# Designing a minibinder for an OmpH family protein

The target is an OmpH family outer membrane protein from Veillonellaceae.

Target sequence: MKMNKAIAAIAAGMIGFGAMFSASAAGIGFVNSNALLQAHPKMQKAQLDMKNAAQKAQENFNSRSAGKTDQEKQQIATEIQRDLDQKERSTMQPILSDIMKAIQSVRQEKGLDVILEQGAVVDGGTDVTSAVAAKLAK

Starting binder: SKEELKEQIEELKKNPGESIFLLALNIVPIAISIFMLQDEDVKKELKKEIKDAFHSFPPSKRESILNLTKELARDFFGLDEEVIEEIVRILTS

Every structure and outcome here is a computed prediction, and no binding has been measured.

## Helix 2 and the surrounding positions

Q: The starting binder is the current lead, and its Pro29, in helix 2, rests against target Glu117. What does asparagine in place of Pro29 do?

A: It gives a far poorer predicted binder. Asn29 hydrogen-bonds to target Ser33 and Asn34, but binder Leu22 and Leu25 lose target Met92 and Leu96, respectively. The polar gains probably cannot repay the lost hydrophobic packing.

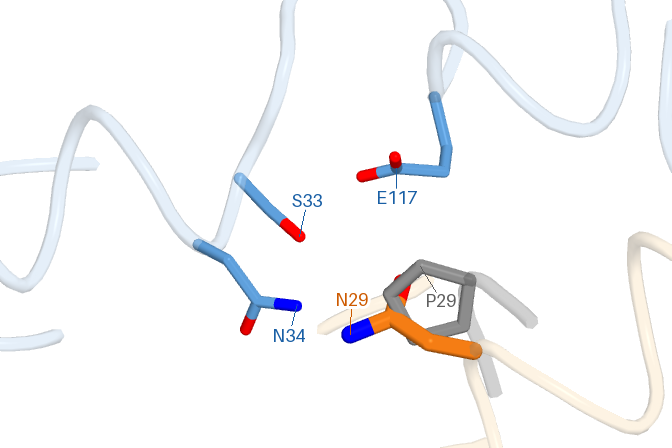
Asparagine in place of Pro29, with the old side chain gray, the new one orange, and target Ser33, Asn34 and Glu117 blue. These views use one predicted model apiece and draw its polar contacts as dashes; a bond that most other predictions lack is treated as absent in the text.

Q: Binder Glu71, in helix 4, forms a salt bridge with target Arg89, while loop residue Gly78 grazes target Ile7 and Ala8. What about leucine in place of Glu71 and alanine in place of Gly78?

A: This step is predicted to be severely damaging, and the binder cannot be placed reliably. Either the missing charge or a less flexible loop could be responsible.

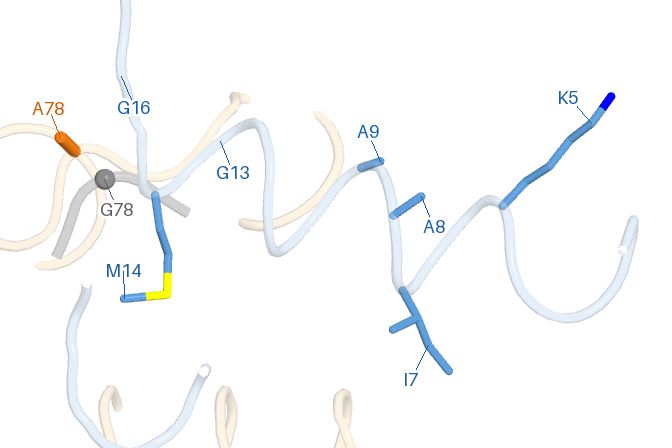
Alanine in place of Gly78, with target Ile7, Ala8 and Met14.

Q: Binder loop residue Ser19 touches target Met50 and hydrogen-bonds to Glu88. How does arginine in place of Ser19 fare, alongside valine in place of Gly78?

A: The pair is expected to hurt badly. The binder docks differently, with Arg19 forming salt bridges to target Asp85 and Glu88 and Val78 finding no lasting partner. New salt bridges do not guarantee a better overall fit.

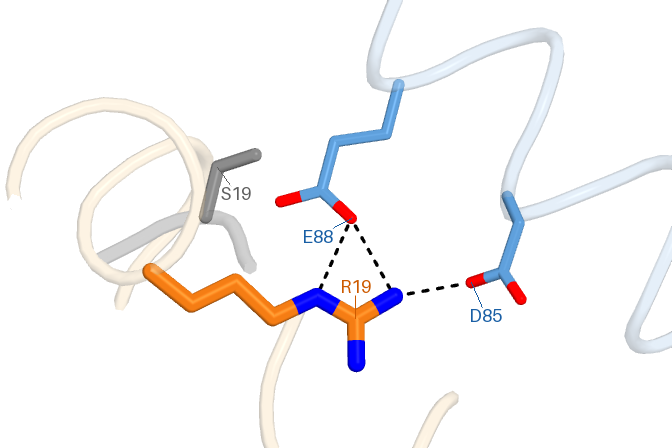
Arginine in place of Ser19, with target Asp85 and Glu88.

Q: Binder Glu82, in helix 5, has no consistent target contact. What follows from leucine in place of Glu82?

A: The swap is predicted to be very harmful, leaving no dependable binding arrangement. The contacts do not explain why.

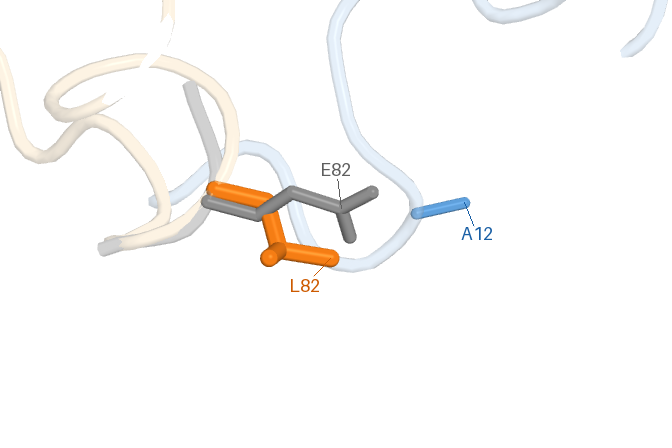
Leucine in place of Glu82, with target Ala12.

## The target-facing sides of helices 2 and 4

Q: Binder Leu25 (helix 2) lies against target Leu37 and Leu96, and binder Phe77 (helix 4) against target Ser33 and Glu117. What about phenylalanine in place of Leu25 and tyrosine in place of Phe77?

A: This is a better predicted binder and becomes the current lead. Phe25 keeps both target leucines and adds Ser33 and Asn34. Tyr77 adds target Phe17 and a hydrogen bond to Ser33. The broad ring at 25, the hydroxyl at 77 or both may contribute.

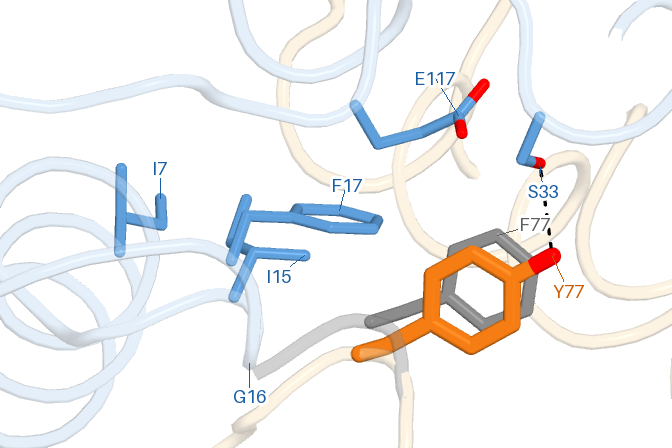
Tyrosine in place of Phe77, with target Phe17, Ser33 and Glu117.

Q: Binder Phe76, in helix 4, meets target Leu96, Ile99 and Met100, sharing Leu96 with binder Phe25. What happens with asparagine in place of Phe25 and tyrosine in place of Phe76?

A: The step is expected to reduce affinity sharply. Asn25 hydrogen-bonds to target Asn34 and Tyr76 to the backbone of target Ser33, but the binder shifts and loses packing at positions 25, 29 and 32. Polar groups seem a poor trade on this oily patch.

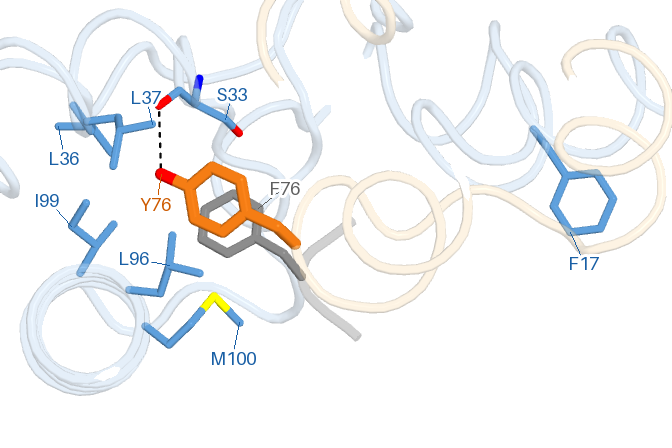
Tyrosine in place of Phe76, with target Ser33, Leu96, Ile99 and Met100.

Q: Binder Leu68, in helix 4, leans on target Arg89. How does glycine in place of Leu68 compare?

A: It is a poorer predicted binder. Glycine loses that contact, and its flexibility may also loosen the helix.

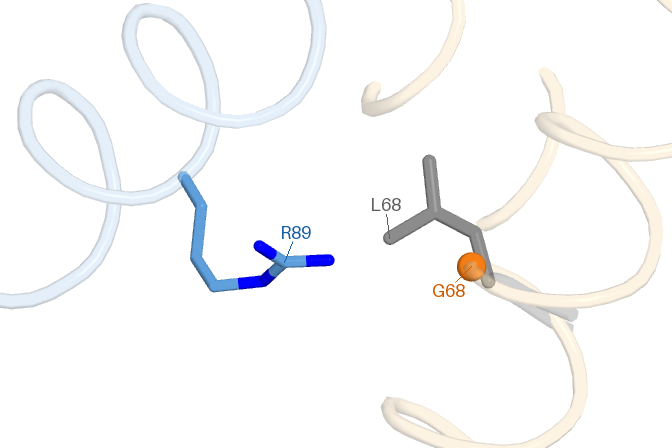
Glycine in place of Leu68, with target Arg89.

Q: In binder helix 2, Leu22 touches target Met43 and Met50, one turn from where Phe25 covers target Leu37. What about phenylalanine in place of Leu22 and leucine in place of Phe25?

A: Moving the ring is expected to hurt. The binder shifts, and Phe22 adds target Gln47 and Met92 while Leu25 gives up target Ser33 and Asn34. A ring may be more useful at 25, though neither swap is isolated.

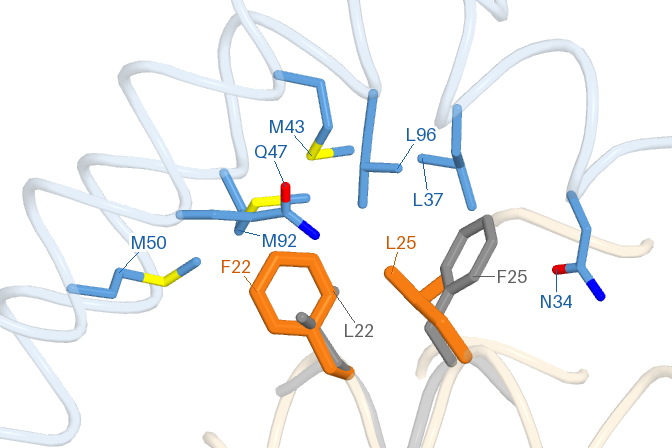
Phenylalanine in place of Leu22 and leucine in place of Phe25, with target Leu37, Met43, Met50 and Leu96.

## Around the target's N-terminal helix, Leu96 and Ala120

Q: Neither binder Lys47, in helix 3, nor Glu82 holds a steady target contact. What comes of leucine in place of Lys47 and tyrosine in place of Glu82?

A: The pair is predicted to be tolerated, without a clear gain, so the current lead stays. Leu47 brushes target Met3. Tyr82 lies along target Lys5, Ala6 and Ala9 and hydrogen-bonds to the Lys2 backbone. Position 82 apparently need not be charged, despite the earlier leucine result.

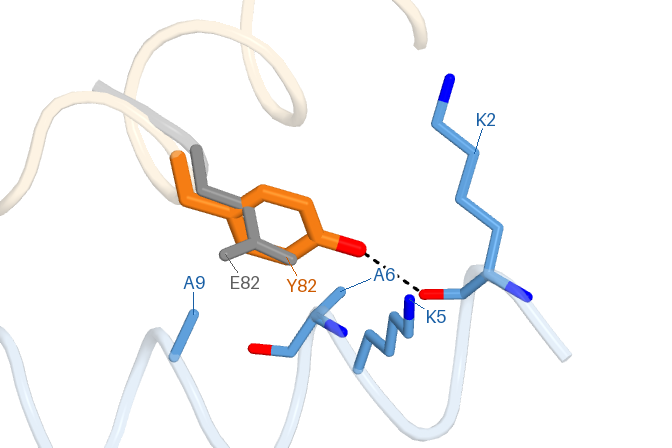
Tyrosine in place of Glu82, with target Lys2, Lys5, Ala6 and Ala9.

Q: Binder Phe76 covers target Leu96, Ile99 and Met100, and binder Gly78 now skims target Ile15 and Gly16. What about methionine in place of each?

A: The result is a much poorer predicted binder, sitting in a shifted position. Met76 loses target Ile99, and Met78 only grazes target Gly13. A flexible chain may replace the ring poorly, or the loop may need glycine.

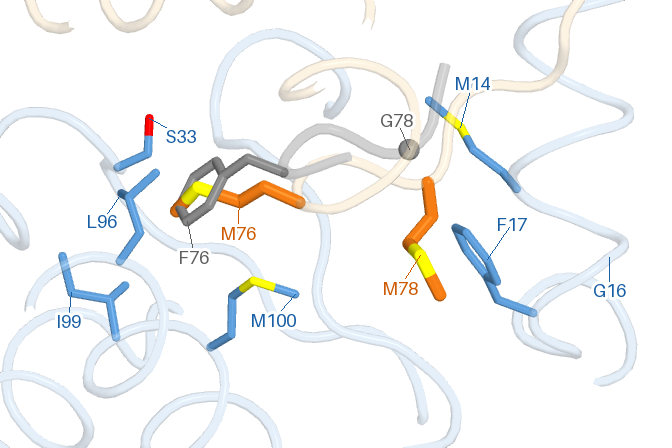
Methionine in place of both Phe76 and Gly78, with target Gly16, Leu96, Ile99 and Met100.

Q: In binder helix 2, Ile32 sits against target Glu117, Gly119 and Ala120, while Phe35 has no regular partner. How do asparagine in place of Ile32 and tryptophan in place of Phe35 fare?

A: Together they are predicted to be highly damaging. The binder shifts, Asn32 scarcely reaches target Ala120, and Trp35 finds no steady contact. Losing isoleucine's nonpolar bulk is a plausible cause.

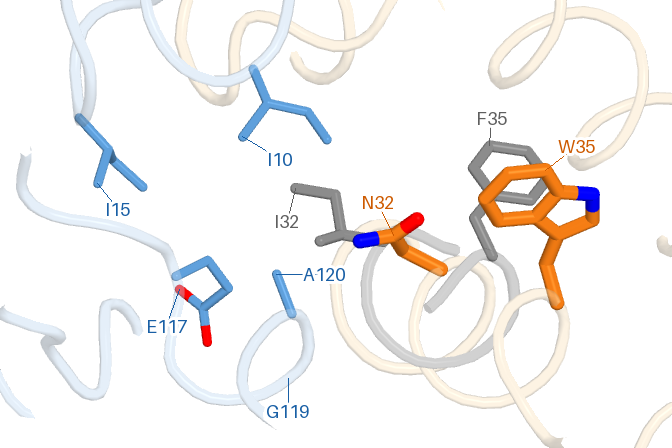
Asparagine in place of Ile32 and tryptophan in place of Phe35, with target Glu117, Gly119 and Ala120.

Q: Back at target Leu96, Ile99 and Met100, what does isoleucine in place of binder Phe76 do by itself?

A: It is expected to reduce affinity greatly, and no reliable docking emerges. Hydrophobicity alone seems insufficient here, and the site probably prefers phenylalanine's flat shape and reach.

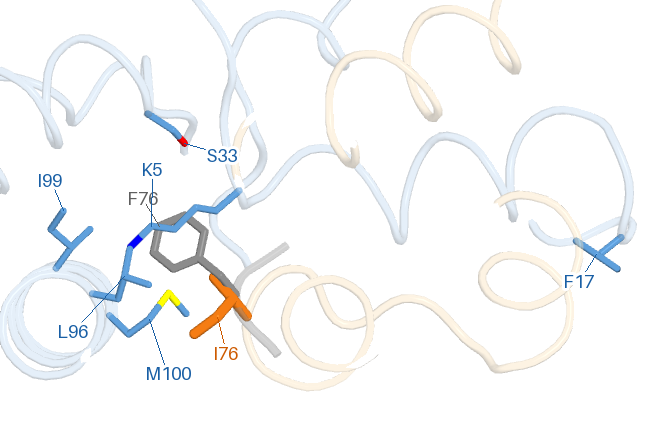
Isoleucine in place of Phe76, with target Leu96, Ile99 and Met100.

## Along helix 4 and the start of helix 2

Q: In binder helix 4, Ser60 has no lasting target contact, while Tyr77 hydrogen-bonds to target Ser33. What about leucine in place of Ser60 and phenylalanine in place of Tyr77?

A: This step is predicted to be advantageous and gives the new current lead. Leu60 reaches target Ala77 and Gln81. Phe77 still touches target Ser33 and Glu117 but loses Phe17 and the hydrogen bond. Leucine's added packing may outweigh those losses.

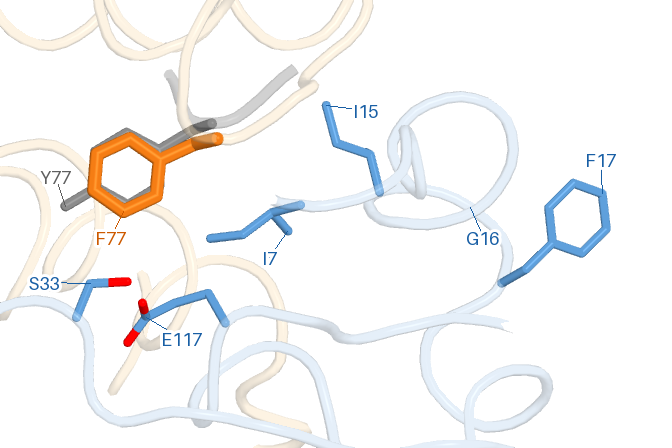
Phenylalanine in place of Tyr77, with target Phe17, Ser33 and Glu117.

Q: Binder Glu71 still pairs with the charge of target Arg89. What does phenylalanine in place of Glu71 do?

A: The swap is predicted to be harmful. The ring rests on Arg89 but cannot form a salt bridge. As the earlier leucine variant also suggests, this position probably wants a negative charge.

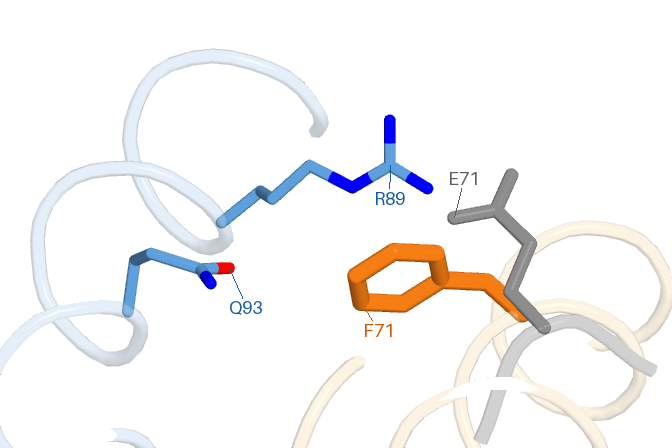
Phenylalanine in place of Glu71, with target Arg89 and Gln93.

Q: In binder helix 2, Leu22 touches target Met43 and Met50, and Asn26 hydrogen-bonds to target Asn34. What follows from methionine in place of Leu22 and tyrosine in place of Asn26?

A: The swaps are predicted to be harmless but no better, and are not kept. Met22 meets target Leu37 and Met43, while Tyr26 lies against target Asn34. One set of contacts seems to replace another of similar worth.

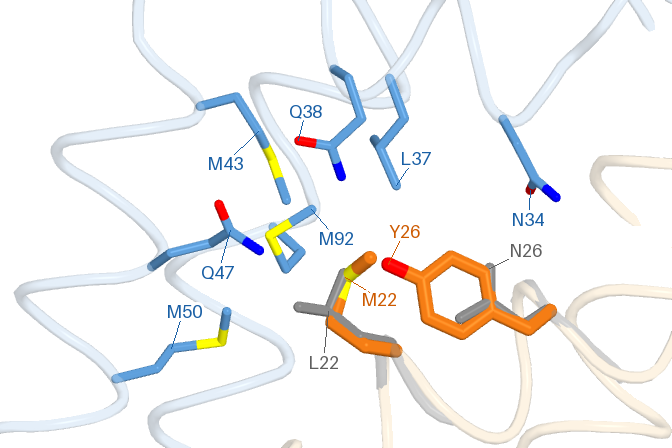
Methionine in place of Leu22 and tyrosine in place of Asn26, with target Asn34, Leu37, Met43 and Met50.

Q: Binder Ser19 touches target Met50, and binder Val83, in helix 5, touches target Ile15. What about tyrosine in place of Ser19 and tryptophan in place of Val83?

A: This is a far poorer predicted binder. It docks differently, and neither ring keeps a target contact. One or both may be too bulky for the previous arrangement.

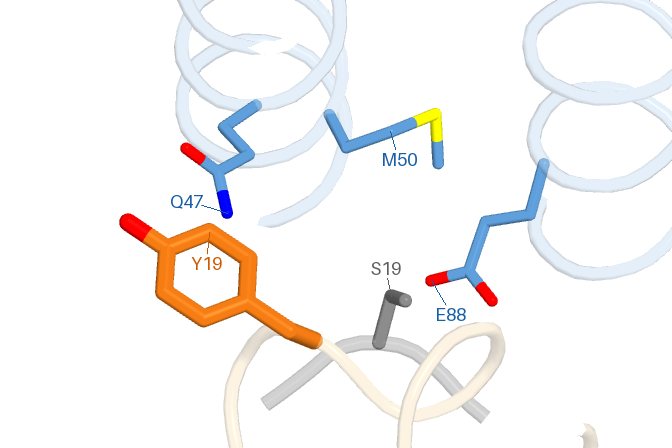
Tyrosine in place of Ser19, with target Gln47, Met50 and Glu88.

Q: Binder Ile20 opens helix 2, touching target Asp85 and hydrogen-bonding through its own backbone to target Glu88. What does serine in place of Ile20 do?

A: The swap is expected to enhance affinity and is carried forward. Ser20 drops the Asp85 contact but keeps the backbone bond, while binder Leu22 gains target Met92 and binder Leu60 gains target Thr78. A small polar residue probably suits this acidic surface and lets its neighbours settle closer.

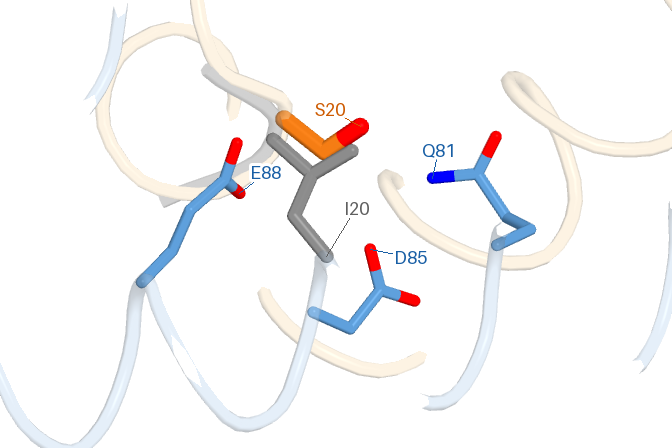
Serine in place of Ile20, with target Gln81, Asp85 and Glu88.

## The whole interface

The best design carries serine in place of Ile20, phenylalanine in place of Leu25 and leucine in place of Ser60. It is a far better predicted binder than the start, with a confidently modelled interface.

Final sequence: SKEELKEQIEELKKNPGESSFLLAFNIVPIAISIFMLQDEDVKKELKKEIKDAFHSFPPLKRESILNLTKELARDFFGLDEEVIEEIVRILTS

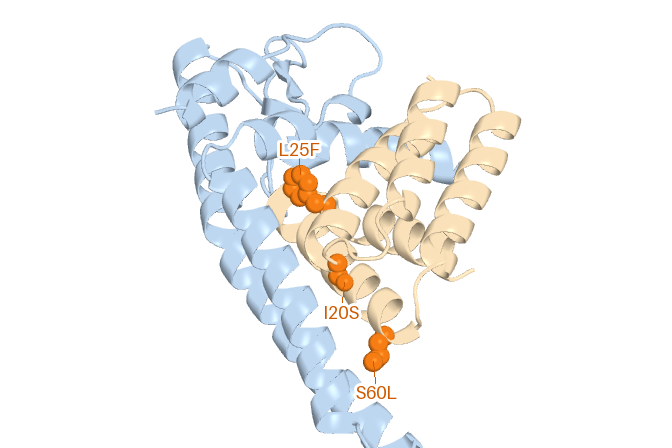
The final complex, with the target pale blue, the binder pale orange and side chains that differ from the start as orange spheres.

The predictions favor a hydrophobic centre, with binder Phe21, Phe25 and Phe76 gathered around target Leu96, and binder Leu22 against target Met43, Met50 and Met92. The case for phenylalanine is clearest at 76, whereas Phe21 is never varied. Binder Pro29 and Ile32 extend the packing to target Glu117, and binder Leu60 reaches target Ala77 and Thr78.

Beside the target's charged residues, they favor a small polar side chain at binder position 20, near target Asp85 and Glu88, and an acid at 71 with leucine at 68 against target Arg89.

They argue against trading packing for polar side chains at binder positions 25, 29 and 32, and against enlarging Ser19 or Gly78, although all of these except 29 change only in paired swaps. On this target, an extra hydrogen bond or salt bridge is not expected to make up for a disturbed hydrophobic fit.